Mutating a minibinder against a VRR-NUC domain-containing protein

Target, a VRR-NUC domain-containing protein: MREAVVENKLRNATKQRGGIALKFTSPGLAGVPDRLIILPGEKYAFVEVKRPGGKTRPIQKIRHQQLRNLGCKVYILDHPDNITDILNEIQAV

Starting binder, 65 residues: DKYIILLLILTNILAKYFSNKNMTKEEFKKKLKKAYKKYSKEFPEDDKIDELFEFFVELFEEELQ

The target site was a largely hydrophobic patch of strands (Leu22, Leu36, Ile38, Tyr44, Phe46), bordered by a helix bearing Arg63, Leu67 and Leu70 and by loops around Phe24 and Gly41. The binder covered it with helices 1 and 3. All structures and binding effects here were computed rather than measured, and may be mistaken.

The first binder mutant, T11A+D50G, seemed to diminish predicted affinity. Thr11 in helix 1 had rested on target Leu36 and Tyr44, which alanine scarcely reached, and binder Asn12 lost its hydrogen bond to Tyr44. Position 50 made no lasting contact, although glycine may have destabilized helix 3. The starting design remained the parent sequence.

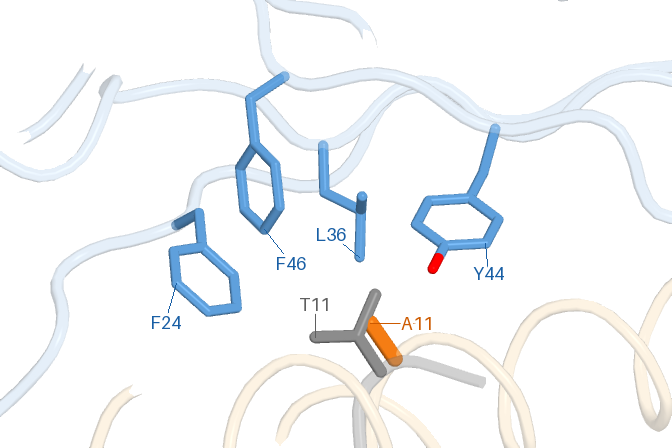
T11A beside target Leu36 and Tyr44, with the old side chain gray, the new one orange and target residues blue. Each close-up shows one of several predicted models, with close polar atoms joined by dashes; the discussion ignores those that don't recur across predictions.

L7M+T11F likely made the binder far looser than the parent sequence. Leu7 had nestled among target Phe24, Pro27, Leu29 and Phe46, but the mutant could not be placed reliably. A phenyl ring may have been too bulky for threonine's spot against the strands.

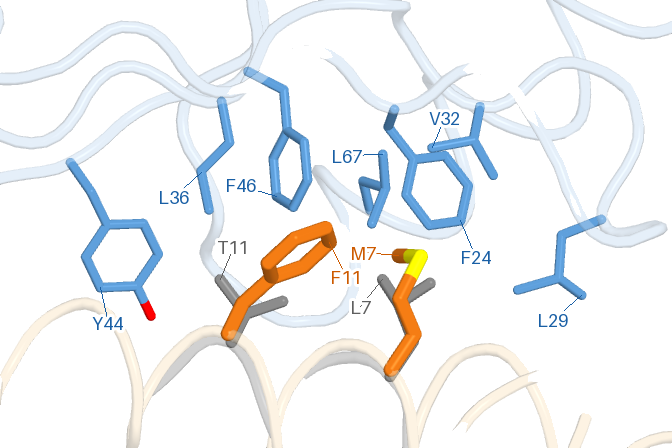
L7M+T11F near target Phe24, Leu36, Tyr44 and Phe46.

A15L+L52P+E63R was a large predicted loss for binding. No dependable complex emerged. Ala15 had faced target Ile38 and Tyr44, Leu52 target Pro27, and Glu63 target Ile20 and Leu22. Proline, which disrupts helical hydrogen bonding, was a plausible culprit, though leucine's bulk or the charge reversal could have contributed.

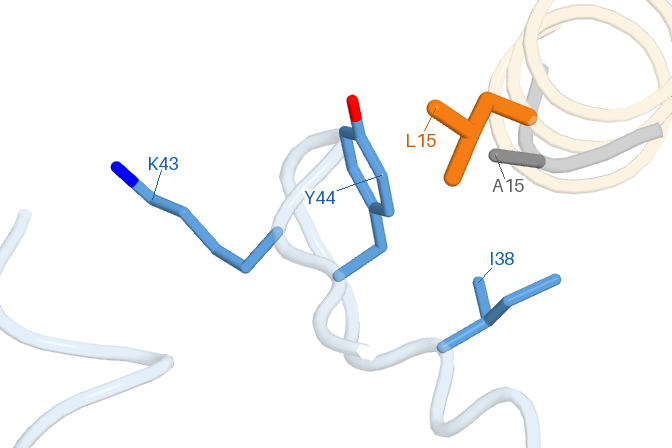
A15L beside target Ile38 and Tyr44.

The Y3Q+L7R+F55L complex was predicted to hold far less tightly than that of the parent sequence. Its geometry was uncertain. Tyr3 had leaned on target Leu29, and Phe55 on the target loop from Phe24 to Pro27. Arginine would have brought a charge into Leu7's nonpolar surroundings, probably at considerable cost.

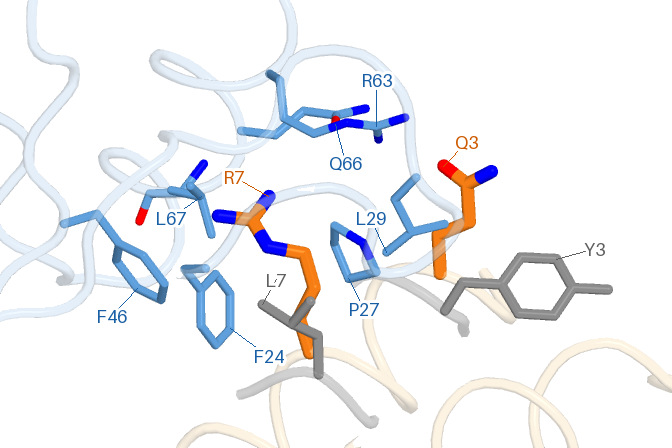
Y3Q+L7R laid onto the earlier design's pose, near target Phe24, Leu29 and Phe46.

The mutant A15V+S19N+E63Q was classed, by prediction, as affinity-enhancing. Val15 kept alanine's contacts with target Ile38 and Tyr44 and also reached Glu42. Asn19 retained serine's hydrogen bond to the target backbone at Glu42 and added one at Gly41. In helix 3, Gln63 left target Ile20 and bonded to the backbone of Lys23. Fuller packing and amides paired with exposed backbone may both have helped, but their shares could not be separated. This became the parent sequence.

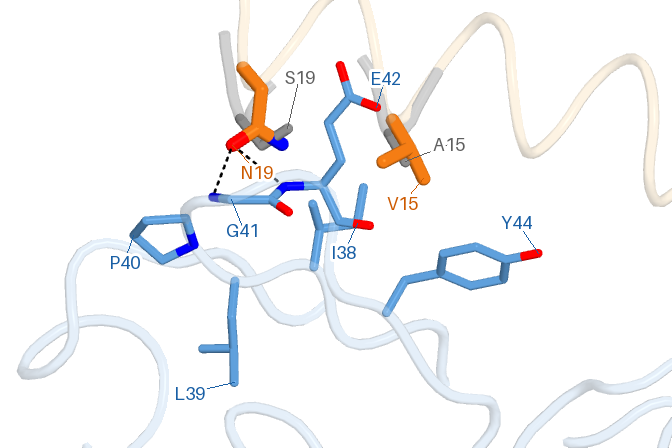
A15V+S19N near target Ile38, Gly41, Glu42 and Tyr44.

T11Y+F56V+Q63W seemed to diminish predicted affinity sharply, leaving no trustworthy structure. Position 11 again received a large ring, valine shortened a side chain that had met target Phe24, and tryptophan replaced the amide bonded to target Lys23. Any of these could have hurt.

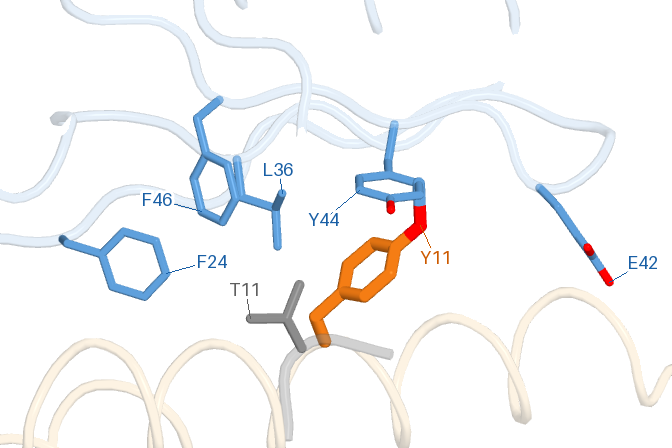
T11Y near target Leu36, Tyr44 and Phe46.

N12R+K48L+F55M likely made the binder neither tighter nor looser. Met55 kept target Phe24 but gave up Thr25 and Pro27, while Leu48 settled against target Gly28 and Arg12 only grazed the surface. Gains and losses may have cancelled, and the parent sequence was kept.

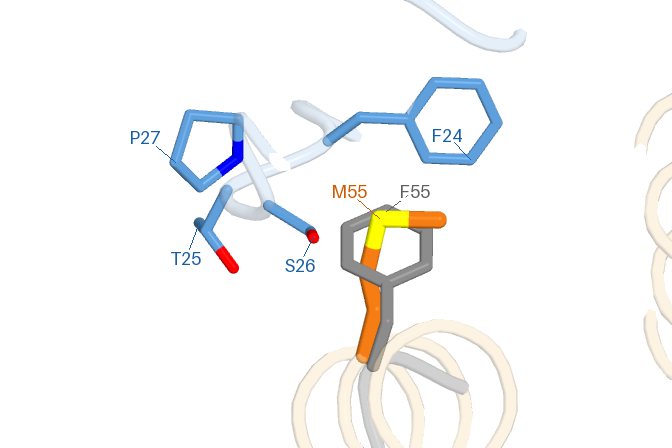
F55M beside target Phe24, Thr25 and Pro27.

T11F+K16Y+F56Y was a heavy loss for modelled binding, with no reliable placement. Lys16 had only brushed target Glu42, and Tyr56 added a hydroxyl to the ring that had met target Phe24. Every mutant so far with an aromatic residue at position 11 had fared this way, suggesting crowding there.

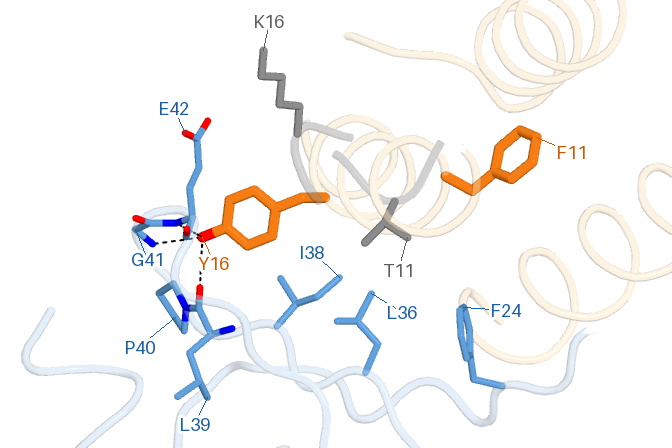
T11F+K16Y near target Leu36, Ile38 and Glu42.

The L52A+F55H+Q63L variant was predicted to bind much less tightly than the parent sequence. His55 stayed on the target loop and even hydrogen-bonded to Thr25, but Ala52 largely lost touch with target Pro27, and Leu63 could not bond to target Lys23. The new polar contacts apparently did not repay these losses.

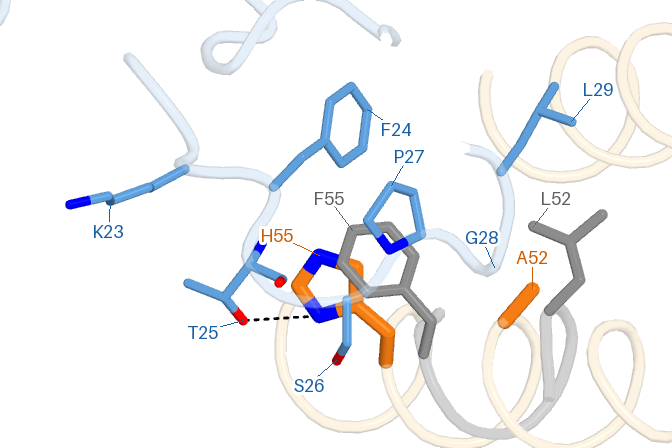
L52A+F55H beside target Phe24, Thr25 and Pro27.

Prediction classed L7M+N19E+L52Q as strongly affinity-reducing. Met7 exchanged target Val32 for Phe46. Glu19 kept the backbone bond to target Gly41 but lost that to Glu42, whose like charge may have repelled it. Gln52 traded nonpolar contact with target Pro27 for a backbone hydrogen bond, perhaps a poor exchange where water competes.

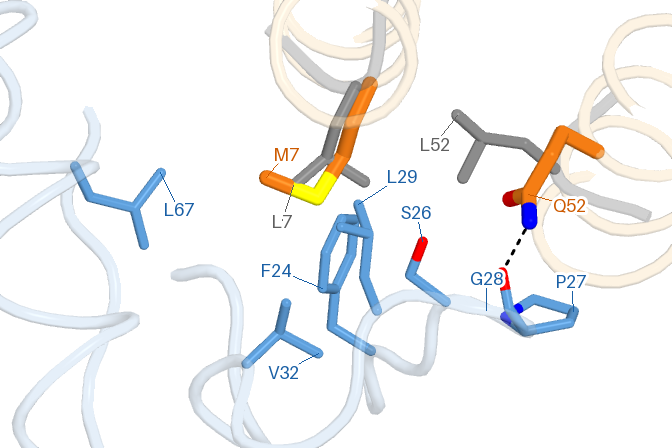
L7M+L52Q near target Phe24, Pro27 and Val32.

D1E+L8V seemed to leave predicted affinity intact. Glu1 preserved the salt bridge to target Arg63. The shorter Val8 let go of target Phe46 and Leu67 but held Leu70 and Cys72, suggesting that leucine's full reach was unnecessary. Neither mutation was carried forward.

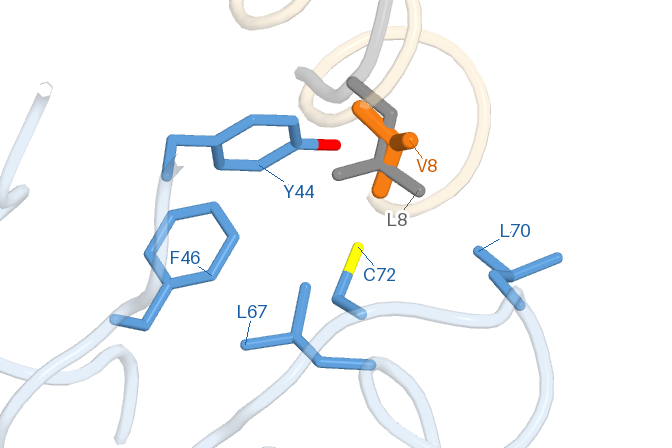
L8V among target Phe46, Leu67, Leu70 and Cys72.

F18L+F55L likely made the binder looser than the parent sequence. Phe18 had covered target Gly19, Ile20 and Ile38, whereas Leu18 only skimmed that area. Leu55 retained target Pro27 but lost Phe24 and Thr25. Removing both rings probably thinned the packing of both helices.

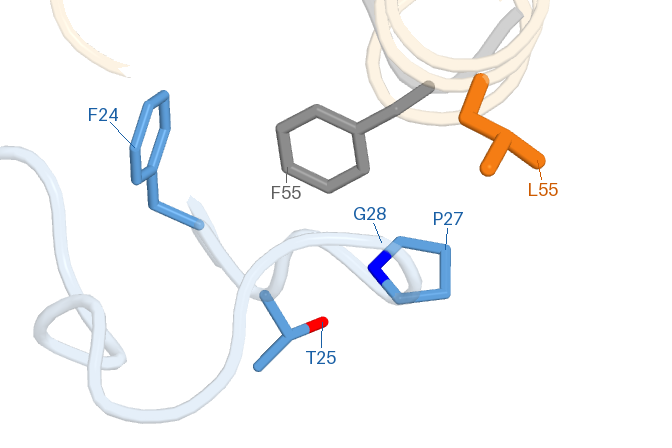
F55L beside target Phe24, Thr25 and Pro27.

F55W+Q63I was computed to be binding-neutral. Trp55 spread along the target loop, adding Ser26. Ile63 lay against target Ile20 and Leu22 without the Lys23 bond, and binder Asn19 lost its backbone bonds. The broader ring may have compensated, but the parent sequence stayed.

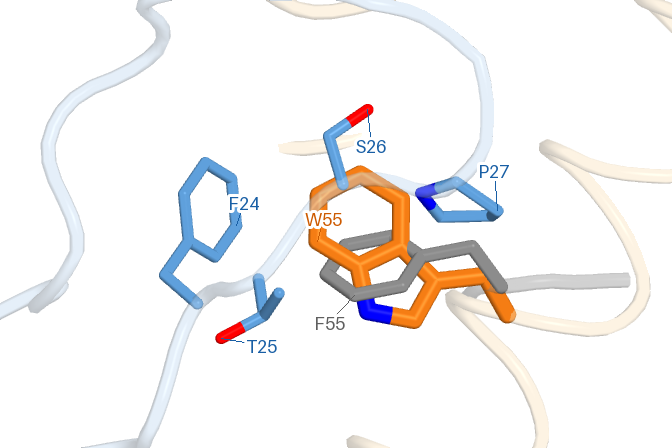
F55W beside target Phe24, Thr25, Ser26 and Pro27.

The Y3F+L8M+Q63N complex was expected to hold less tightly than that of the parent sequence. Phe3 additionally reached target Arg63, and Met8 target Tyr44. However, the binder's shorter Asn63 missed the target Lys23 backbone, and its Phe55 slipped off target Pro27, which may have outweighed the additions.

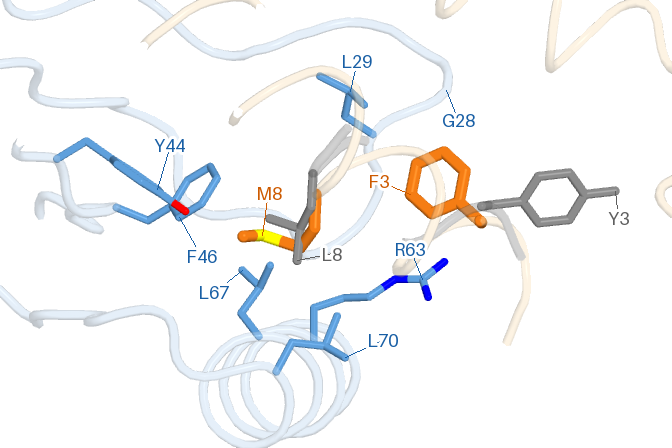
Y3F+L8M near target Leu29, Tyr44 and Arg63.

V15N+L59Y was predicted to be severely affinity-reducing, and its arrangement on the target was unresolved. Asparagine put a polar group where Val15 had met target Ile38 and Tyr44, while tyrosine may have overfilled Leu59's place against target Leu22 and Phe24.

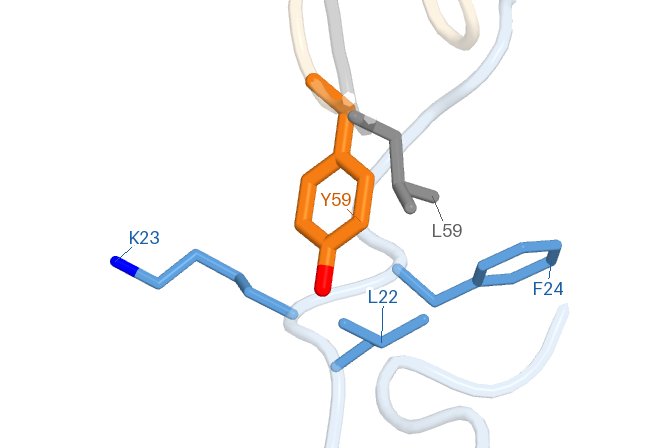
L59Y laid onto the earlier design's pose, beside target Leu22 and Phe24.

I4R+L59I seemed to diminish computed affinity greatly, and gave no credible complex. Ile4 had sat loosely near target Arg63 and Leu67, where another arginine could have met repulsion. Isoleucine, branched close to the backbone, may also have fitted target Leu22 and Phe24 less well than Leu59.

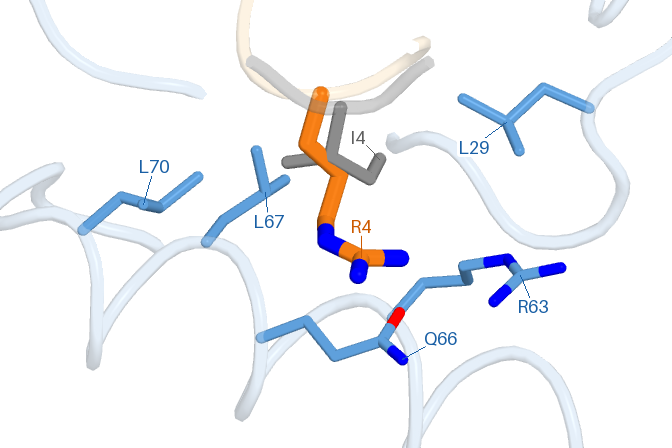
I4R near target Arg63, Leu67 and Leu70.

N12K+F18V likely made the binder tighter than the parent sequence. Lys12, like asparagine, only grazed target Tyr44. Val18 kept target Ile38 but relinquished Gly19 and Ile20, and binder Leu8 drew away from target Phe46 and Leu67. The contacts did not explain the gain. Both mutations joined the parent sequence.

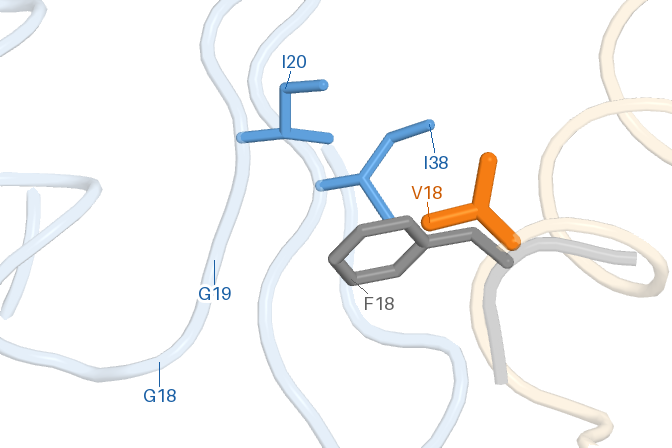
F18V beside target Gly19, Ile20 and Ile38.

E51D+F56R was a predicted loss for binding. Asp51 gave up only faint contacts. Arg56 stayed against target Phe24 and bonded to the backbone there and at Thr25, but binder Phe55 lost its hold on both residues. Arginine may have displaced its neighbor's useful packing.

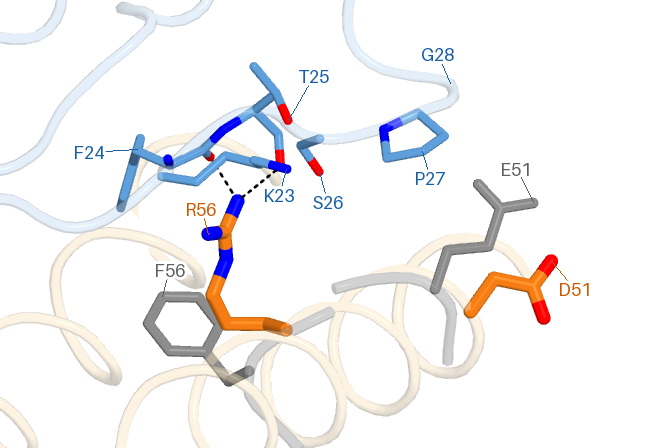
E51D+F56R near target Phe24, Thr25 and Pro27.

The K16F+N19K variant was modelled as binding far less tightly than the parent sequence. Phe16, like lysine, hardly met target Glu42. Lys19 made no stable contact, forfeiting asparagine's bonds to the target backbone at Gly41 and Glu42, which seemed the likelier cause.

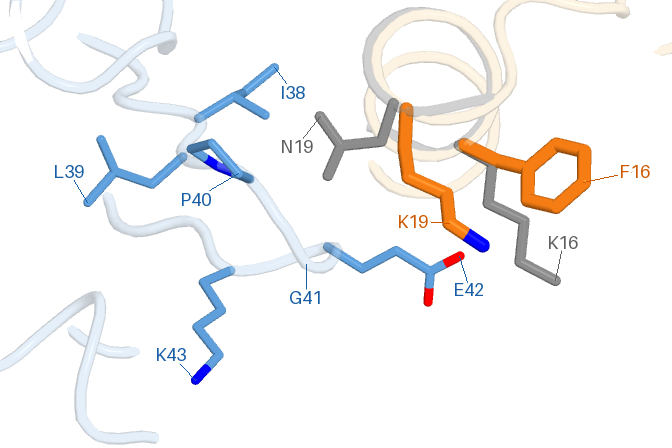
K16F+N19K beside target Gly41 and Glu42.

The best design carried N12K+A15V+F18V+S19N+E63Q. It had a confidently modelled interface and was predicted to bind far better than the starting design.

Final binder: DKYIILLLILTKILVKYVNNKNMTKEEFKKKLKKAYKKYSKEFPEDDKIDELFEFFVELFEEQLQ

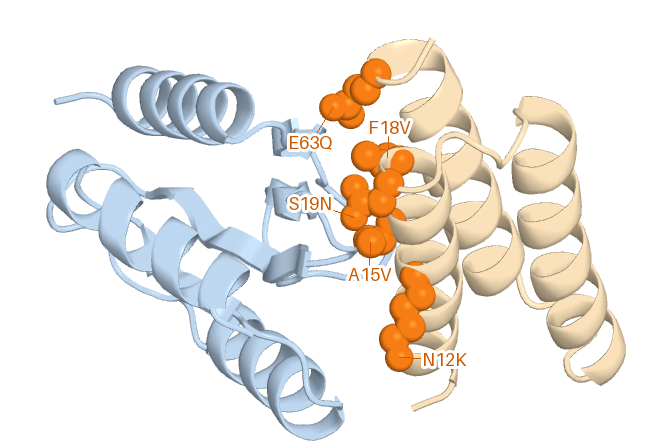
The whole final complex, with the target pale blue, the binder pale orange and side chains that differ from the start as orange spheres.

Because no mutation was tested alone, the preferences at each position remained inferences. On binder helix 1, the predictions favored a compact, mostly nonpolar face: leucine at 7, leucine or valine at 8, threonine at 11, and valines at 15 and 18 against target Ile38. Polar contacts flanked it, with an acidic residue at 1 facing target Arg63 and asparagine at 19 bonding to the target backbone at Gly41 and Glu42.

On helix 3, they favored hydrophobic cover for target Leu22 and the Phe24 loop, with leucines at 52 and 59 and phenylalanines at 55 and 56, though tryptophan or methionine appeared tolerable at 55. Glutamine at 63 suited the target Lys23 backbone without seeming indispensable. The predictions disfavored mutants with rings at 11, charges at 4, 7, 19 or 56, or proline within helix 3, and those that traded nonpolar packing on the Phe24 loop for hydrogen bonds.